The target is a DUF306 domain-containing protein from Ascidiaceihabitans.

Target sequence: MKYLAFVLAFYATACTSDDVSQYDSTADTVWTLVTLDGTPFPAKATLTFPTSGQLAGRAPCNAYRAEQTAPYPAFAAGPILSTKAACPNLPLEQRYLKALGEVTHADITKTTLILTSTNGRTLQFKPDD

Starting nanobody, numbered sequentially along the chain: DVQLVESGGGLVNPGGSLRLSCAASGRTFGIYFMGWFRQAPGKEREFVVAISRDGITYDAVSLEGRFTISRDNAKNTVYLQINSLRPEDTAVYYCASDEKGIVFLLARGKYWDYWGQGTLVTVSS

The two are predicted to dock like this:
């Protein structure tokens, strides 16, 4: 009995990271930014978790993506990569993506996603209707 | 069986600009991405920018758009234009190529198939 449990434990540990994507209660939720640091964000920005260990979305001008493998409720975007379109909202895009790179905690429910950092950054999202 | 040779590194003043080149040779028809990484003294190598076979570019957002990749397909050469140089841009710059085409993995050095030897850029303080 001891030997069977030990062998099963080895096989059971191979499967998944426990990142925020596993807690996205509706598969393929598109999270739309409502506020940045408590202030309504005056452009469209979206965030998705297309598979475990990944995030992607649309910033005001560009598509973006990064790895995110930190275990929930930790959050740590890896290097954020974006396309390079110019548009009038590029300064807002840069503020959003900089903040997204700084947040370290996630709190996800069916109706809200809140990303925060220890230095006072806060990103608040709701599901896209 | 892809060889990459960087050139154009050197000493430059803050606020200046520099253009690096990377010539690819060998079995180049399999290349999907070409890109640039850099490694500053005492730091880990970091992704800078990449360009796909179709001309789509992917930039590291932290570098604030100061780095522009372009490609000359006739010469199998990519270029890195570095503008508004700062002392923290001092690094060895590496060219790399990739045949797998997996955008989410571009920032991982381990997923790139071939590497150049690097060219040193020094920004005086």
């Amino acid at each position: 009995m001891k030997y069977l449990a030990f062998v099963l434990a080895f096989y059971a540990t191979a499967c998944t990271s426990d990142d925020v994507s596993q807690y996205d209660s509706t598969a393929d939720t598109v999270w739309t930014l409502v506020t940045l640091d408590g202030t309504p964000f005056p452009a469209k920005a979206t965030l998705t978790f297309p598979t475990s260990g990944q995030l992607a979305g649309r910033a005001p001008c560009n598509a973006y993506r990064a790895e995110q493998t930190a275990p929930y409720p930790a959050f740590a975007a890896g290097p954020i990569l974006s396309t390079k379109a110019a548009c009038p909202n590029l300064p807002l895009e840069q503020r959003y993506l900089k903040a997204l790179g700084e947040v370290t905690h996630a709190d996800i429910t069916k109706t809200t996603l809140i990303l925060t950092s220890t230095n006072g950054r806060t990103l608040q999202f709701k599901p896209d209707d | 069986d892809v060889q990459l040779v960087e050139s154009g590194g050197g000493l430059v003043n803050p606020g200046g600009s520099l253009r690096l080149s990377c010539a690819a040779s060998g079995r180049t028809f399999g290349i999907y991405f070409m890109g640039w990484f850099r490694q500053a003294p005492g730091k880990e190598r970091e992704f800078v920018v990449a360009i796909s076979r179709d001309g789509i570019t992917y930039d590291a957002v932290s570098l604030e758009g100061r780095f522009t990749i372009s490609r000359d397909n006739a010469k199998n050469t990519v270029y890195l234009q570095i503008n508004s140089l700062r002392p923290e841009d001092t690094a060895v710059y590496y060219c790399a190529s990739d045949e797998k085409g997996i955008v989410f993995l571009l920032a991982r050095g381990k997923y790139w198939d071939y590497w150049g030897q690097g060219t040193l850029v020094t920004v005086s303080s």

All structures and binding outcomes here are computed predictions rather than measurements.

The first mutant, T57E+D59E in CDR2, scores above the starting design. Thr57 only grazes the target's Ser82, Thr83 and Lys84, whereas the longer Glu57 rests against Lys84, plausibly suiting its positive charge. Glu59 keeps what Asp59 had: a backbone hydrogen bond with Ser82, plus packing and a salt bridge with Lys84. Both changes carry forward as the baseline.

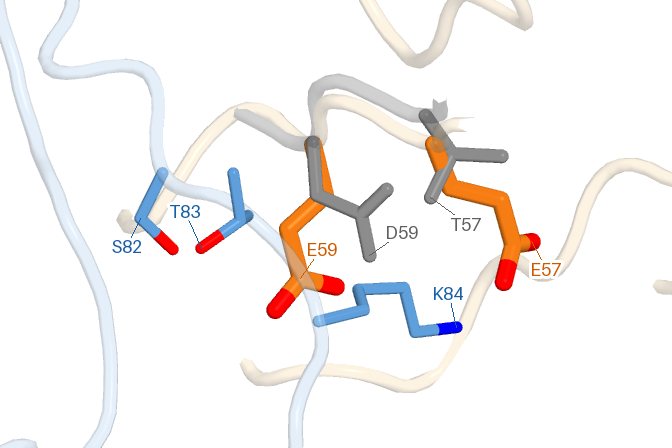
T57E and D59E beside Ser82, Thr83 and Lys84, with old side chains in gray, new ones in orange and target residues in blue. Throughout, dashed lines are the polar contacts of just the one model drawn; the text goes by what most predictions agree on, which may be fewer bonds.

Y58L+L106Y+A107K scores far below the baseline. Leu58 lies against the target's Thr83 as Tyr58 did, but in CDR3, Tyr106 gives up the target's Leu81 and Lys107 leaves its Pro79. The nanobody shifts, losing several other contacts, including the hydrogen bond from framework Thr68 to Lys84. Bulk and charge may fit poorly against this nonpolar stretch.

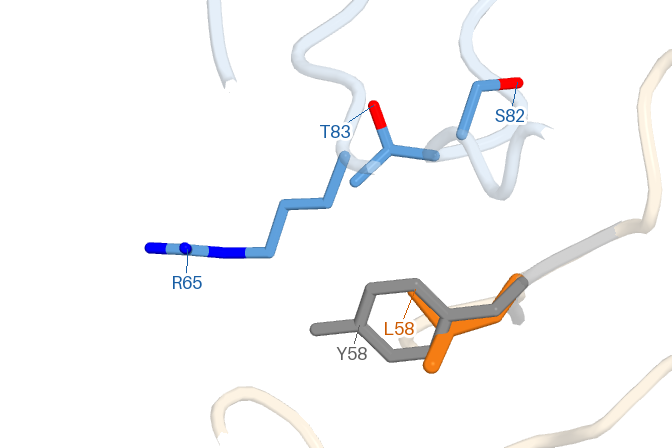
Y58L with the target's Arg65, Ser82 and Thr83.

With E57Q+A107F, the design scores below the baseline. Phe107 extends from the target's Pro79 onto Ile80 and Leu81, and Gln57 trades packing on Lys84 for a backbone hydrogen bond to it. However, the nanobody's Phe67 and Thr68 both lose their hydrogen bonds to that lysine. The extra packing apparently cannot offset those losses and the missing negative charge.

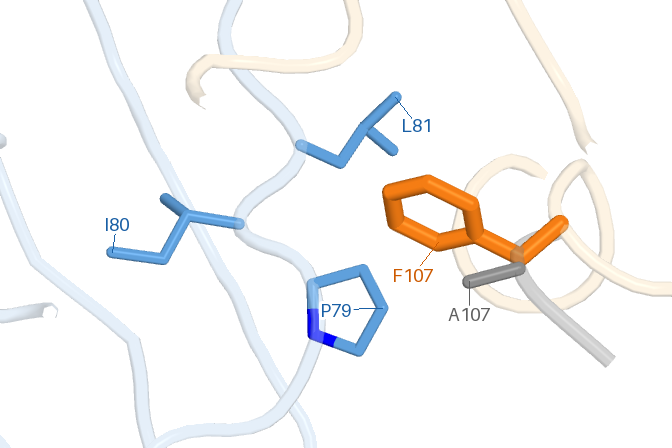
A107F with the target's Pro79, Ile80 and Leu81.

E59D+R108S scores below the baseline. Asp59 makes the same contacts as Glu59, while the short, neutral Ser108 loses the salt bridge between CDR3's Arg108 and the target's Glu67. That broken charge pair is the likelier cause.

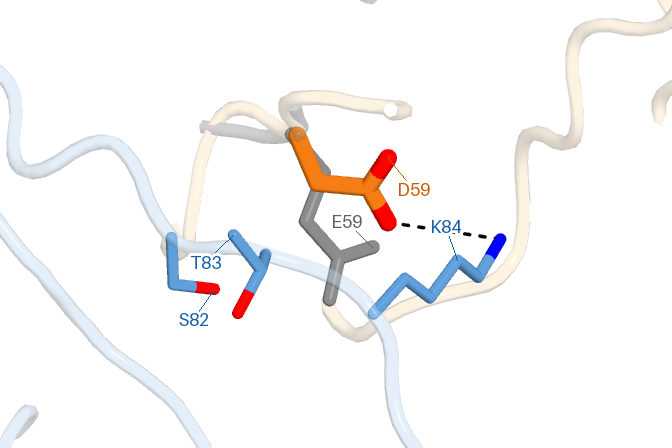
E59D with the target's Ser82, Thr83 and Lys84.

The CDR2 mutant I56V+E59D scores about level with the baseline, which stays in place. Val56 loses only a glancing contact with the target's Thr83, and Asp59 preserves the bonds to Ser82 and Lys84. Either acid seems to serve at position 59 in this setting.

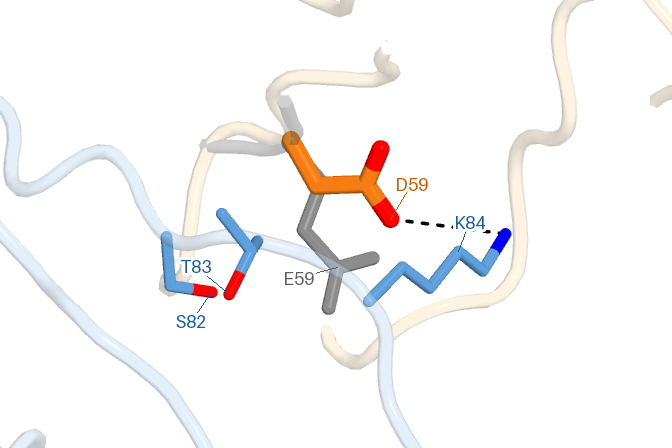
E59D beside Ser82, Thr83 and Lys84 of the target.

Y58K+V103Y scores far below the baseline. Tyr58 had rested on the target's Thr83 and CDR3's Val103 on its Arg65, but the mutant has no reliable predicted placement, so its contacts cannot be read. A lysine near the target's positive Arg65 and Lys84 could be unfavorable, though this is conjecture.

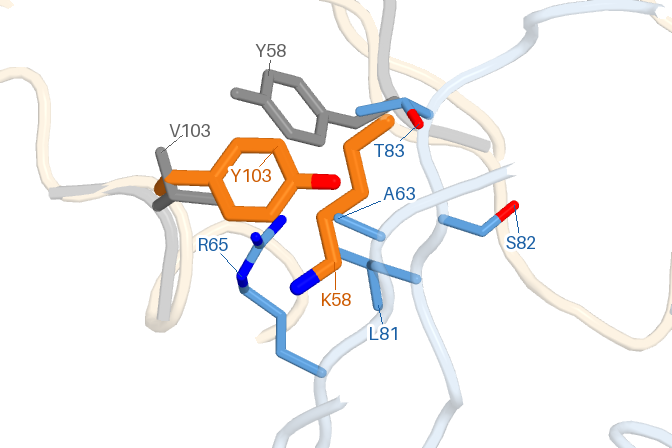
Y58K and V103Y, laid onto the earlier design's pose, with the target's Ala63, Arg65, Leu81, Ser82 and Thr83.

The CDR3 pair F104P+A107T scores below the baseline. Phe104 covered the target's Gln54 and Arg65, but Pro104 reaches only Arg65, from which the neighboring Val103 withdraws. The branched, more polar Thr107 sits on the target's Leu81 instead of Pro79. CDR3 appears less well seated, and either change could be responsible.

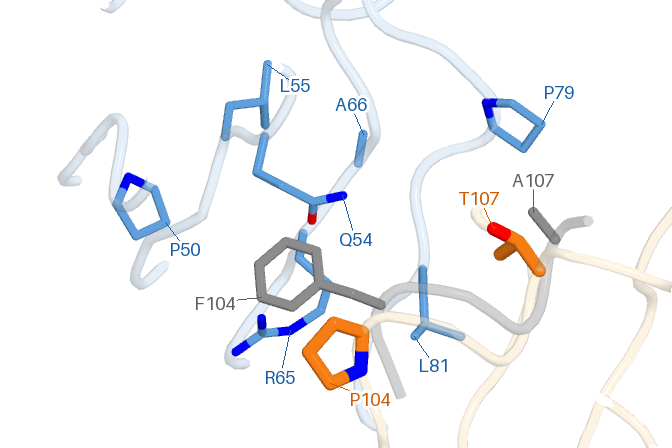
F104P and A107T with target residues including Gln54, Arg65, Pro79 and Leu81.

For V103W+F104G, the design scores roughly even with the baseline and is not carried forward. Val103 touched only the target's Arg65, while the broad Trp103 ring spans Ala63, Tyr64, Arg65 and Leu81. Gly104, with no side chain, surrenders nearly all the packing of Phe104. The gain at one position may cancel the loss at the next.

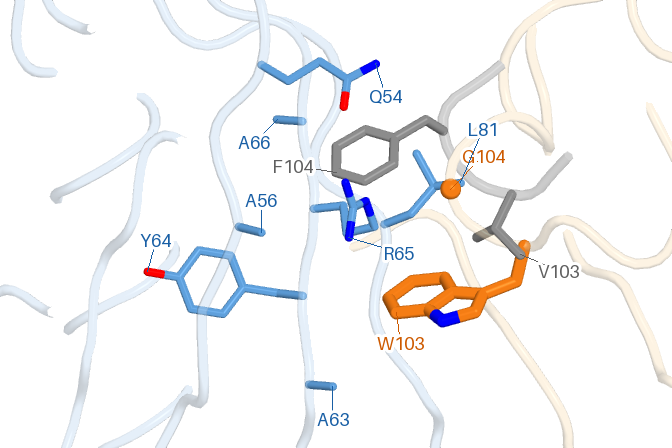
V103W and F104G with target residues including Gln54, Ala63, Tyr64, Arg65 and Leu81.

Y58L+L105F scores above the baseline. Leu58 retains the contact with the target's Thr83, and CDR3 position 105 makes no lasting contact as either residue, so the contacts do not explain the gain. The result does suggest that the CDR3 changes were the trouble in Y58L+L106Y+A107K. Both changes enter the baseline, in which Glu57 now holds the salt bridge to the target's Lys84 and Glu59 packs alongside.

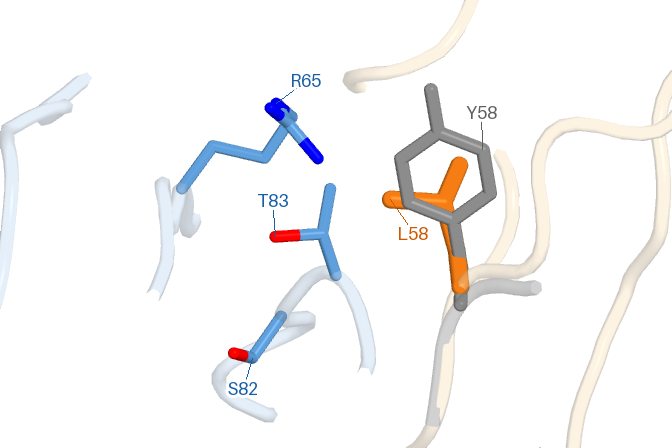
Y58L beside Arg65, Ser82 and Thr83 of the target.

E57T+E59D, which restores two starting residues, scores far below the baseline. Asp59 forms a salt bridge with the target's Lys84, but Thr57 loses both its packing and its charge pairing there. Since E59D was tolerated alongside I56V, Glu57 is probably the more important of the two glutamates.

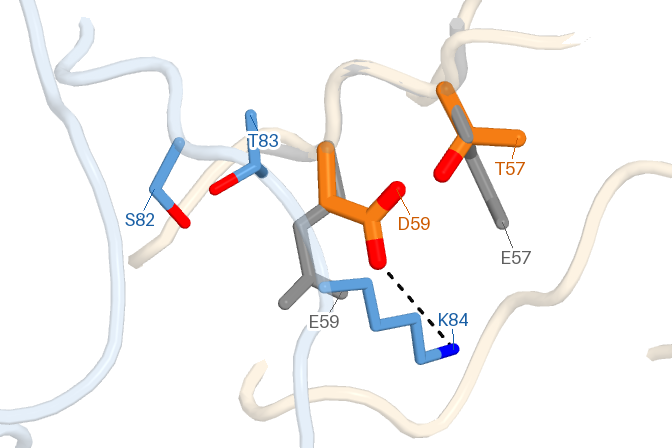
E57T and E59D with the target's Ser82, Thr83 and Lys84.

The triple mutant L58W+E59I+F104G scores about the same as the baseline and is set aside. Trp58 spreads beyond the target's Thr83 to Ala63, Leu81 and Ser82, perhaps compensating as Gly104 all but leaves Gln54 and Arg65. Ile59 still packs on Lys84 and keeps the hydrogen bond to Ser82, which uses only backbone atoms. Position 59 may therefore not need a charge while Glu57 is present.

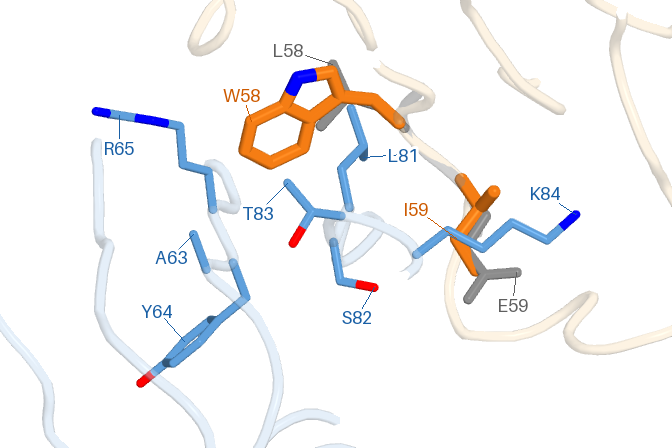
L58W and E59I with target residues including Ala63, Leu81, Ser82, Thr83 and Lys84.

L58I+E59D+L106I scores far below the baseline. Ile58 moves from the target's Thr83 to Leu81, and although Ile106 stays on Leu81, the nanobody's Ala107 slips off Pro79 onto that same leucine. Asp59 keeps its backbone bond and pairs with Lys84. Isoleucine branches closer to the backbone than leucine, which may disturb the fit of either loop.

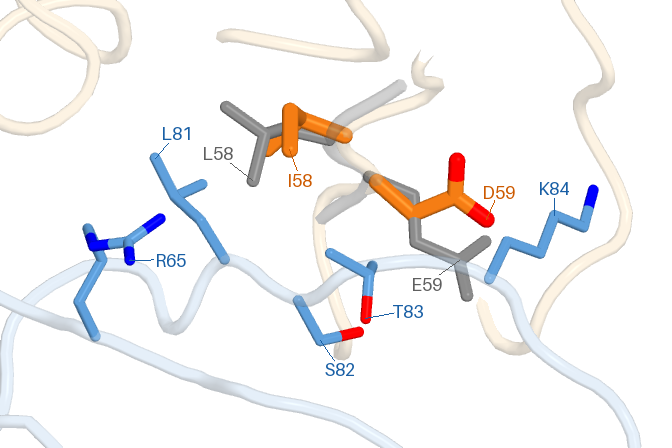
L58I and E59D with the target's Arg65, Leu81, Ser82, Thr83 and Lys84.

With E59D+R108E, the mutant scores far below the baseline. Asp59 again engages the target's Ser82 and Lys84, but Glu108 replaces the salt bridge to the target's Glu67 with two negative charges close together. Repulsion would explain why reversing this charge appears costlier than removing it with serine.

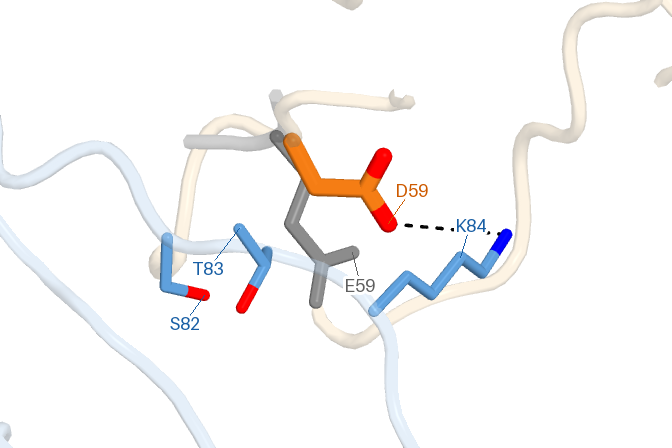
E59D next to the target's Ser82, Thr83 and Lys84.

F29S+E57T+L58Y scores below the baseline. Position 29 in CDR1 has no stable target contact before or after, and Tyr58 adds the target's Arg65 to its contact with Thr83. Thr57 once more gives up the packing and salt bridge with Lys84, the most evident loss of the three.

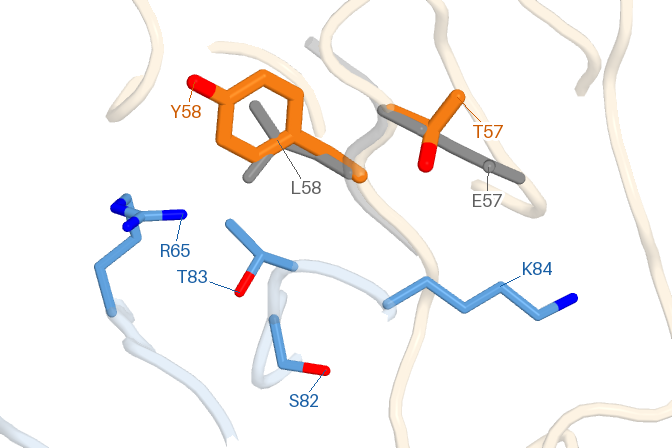
E57T and L58Y with the target's Arg65, Ser82, Thr83 and Lys84.

The CDR3 mutant D98T+F104P+K110E scores above the baseline. Pro104 keeps the contacts of Phe104 with the target's Gln54 and Arg65 and adds Ala66 and Glu67. On either side, Val103 gains the target's Leu81 and Phe105 settles against Glu67. Positions 98 and 110 stay clear of the target but might influence loop shape. Proline restricts the backbone, which could help here, yet it also appeared in the lower-scoring F104P+A107T, so any benefit seems to depend on its surroundings. All three changes join the baseline.

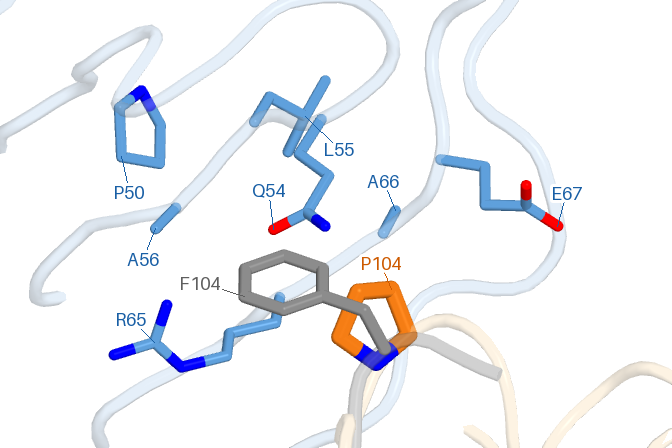
F104P with target residues including Gln54, Arg65, Ala66 and Glu67.

E59D+K100R scores below this baseline. Glu59, which here also forms a salt bridge with the target's Lys84, is replaced by an aspartate with the same contacts. CDR3 position 100 holds no contact as lysine or arginine. The contacts leave this drop unexplained.

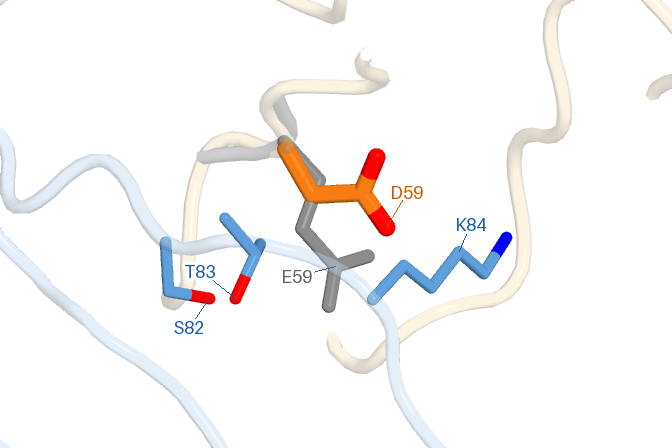
E59D alongside the target's Ser82, Thr83 and Lys84.

E57D+L106I scores far below the baseline. Asp57 still touches the target's Lys84 but, being one carbon shorter, apparently cannot reach far enough for the salt bridge. Ile106 presses on the target's Leu81, which Leu106 now only brushes, while the nanobody's Val103 loses it. Both mutants containing L106I fall sharply, so either change may contribute.

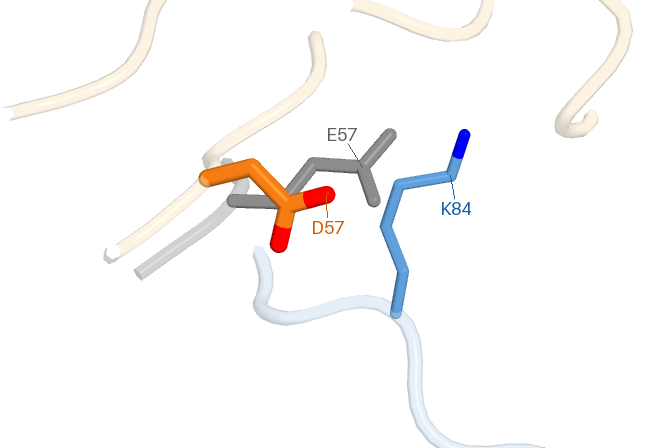
E57D with the target's Lys84.

The best design is the one reached with D98T+F104P+K110E. It carries T57E+Y58L+D59E+D98T+F104P+L105F+K110E, scores far above the start and has a confidently predicted interface.

Final sequence: DVQLVESGGGLVNPGGSLRLSCAASGRTFGIYFMGWFRQAPGKEREFVVAISRDGIELEAVSLEGRFTISRDNAKNTVYLQINSLRPEDTAVYYCASTEKGIVPFLARGEYWDYWGQGTLVTVSS

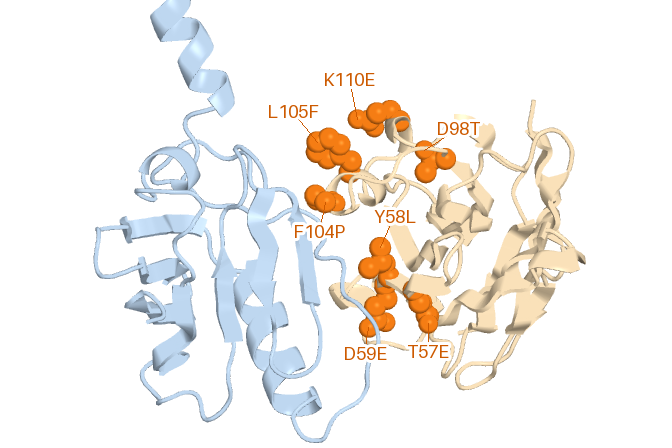
The whole final complex, with the target in pale blue, the nanobody in pale orange and side chains that differ from the start as orange spheres.

The predictions favor a binder that grips the target's loop from Pro79 to Lys84 with CDR2 and the framework. Lys84 is best met by glutamate at position 57, supported by Glu59 and hydrogen bonds from Phe67 and Thr68. Backbone bonds join position 59 to the target's Ser82 and Val61 to its Ile80, and the side chain at 59 has some latitude. Nonpolar residues complete the grip: Phe47 on the target's Leu81, Leu58 on Thr83, and Val61 on Ile80 and Leu97.

In CDR3, the predictions favor Arg108 opposite the target's Glu67, a small alanine at 107 against Pro79, and Val103, Pro104 and Phe105 lying along the strand from Arg65 to Glu67. They disfavor a shorter or neutral residue at 57, loss or reversal of the charge at 108, lysine or isoleucine at 58, and replacement of Leu106 or Ala107, although each of these was tested only alongside other changes. Larger rings that add contacts bring no predicted gain in the combinations tried, where they come with contacts lost elsewhere.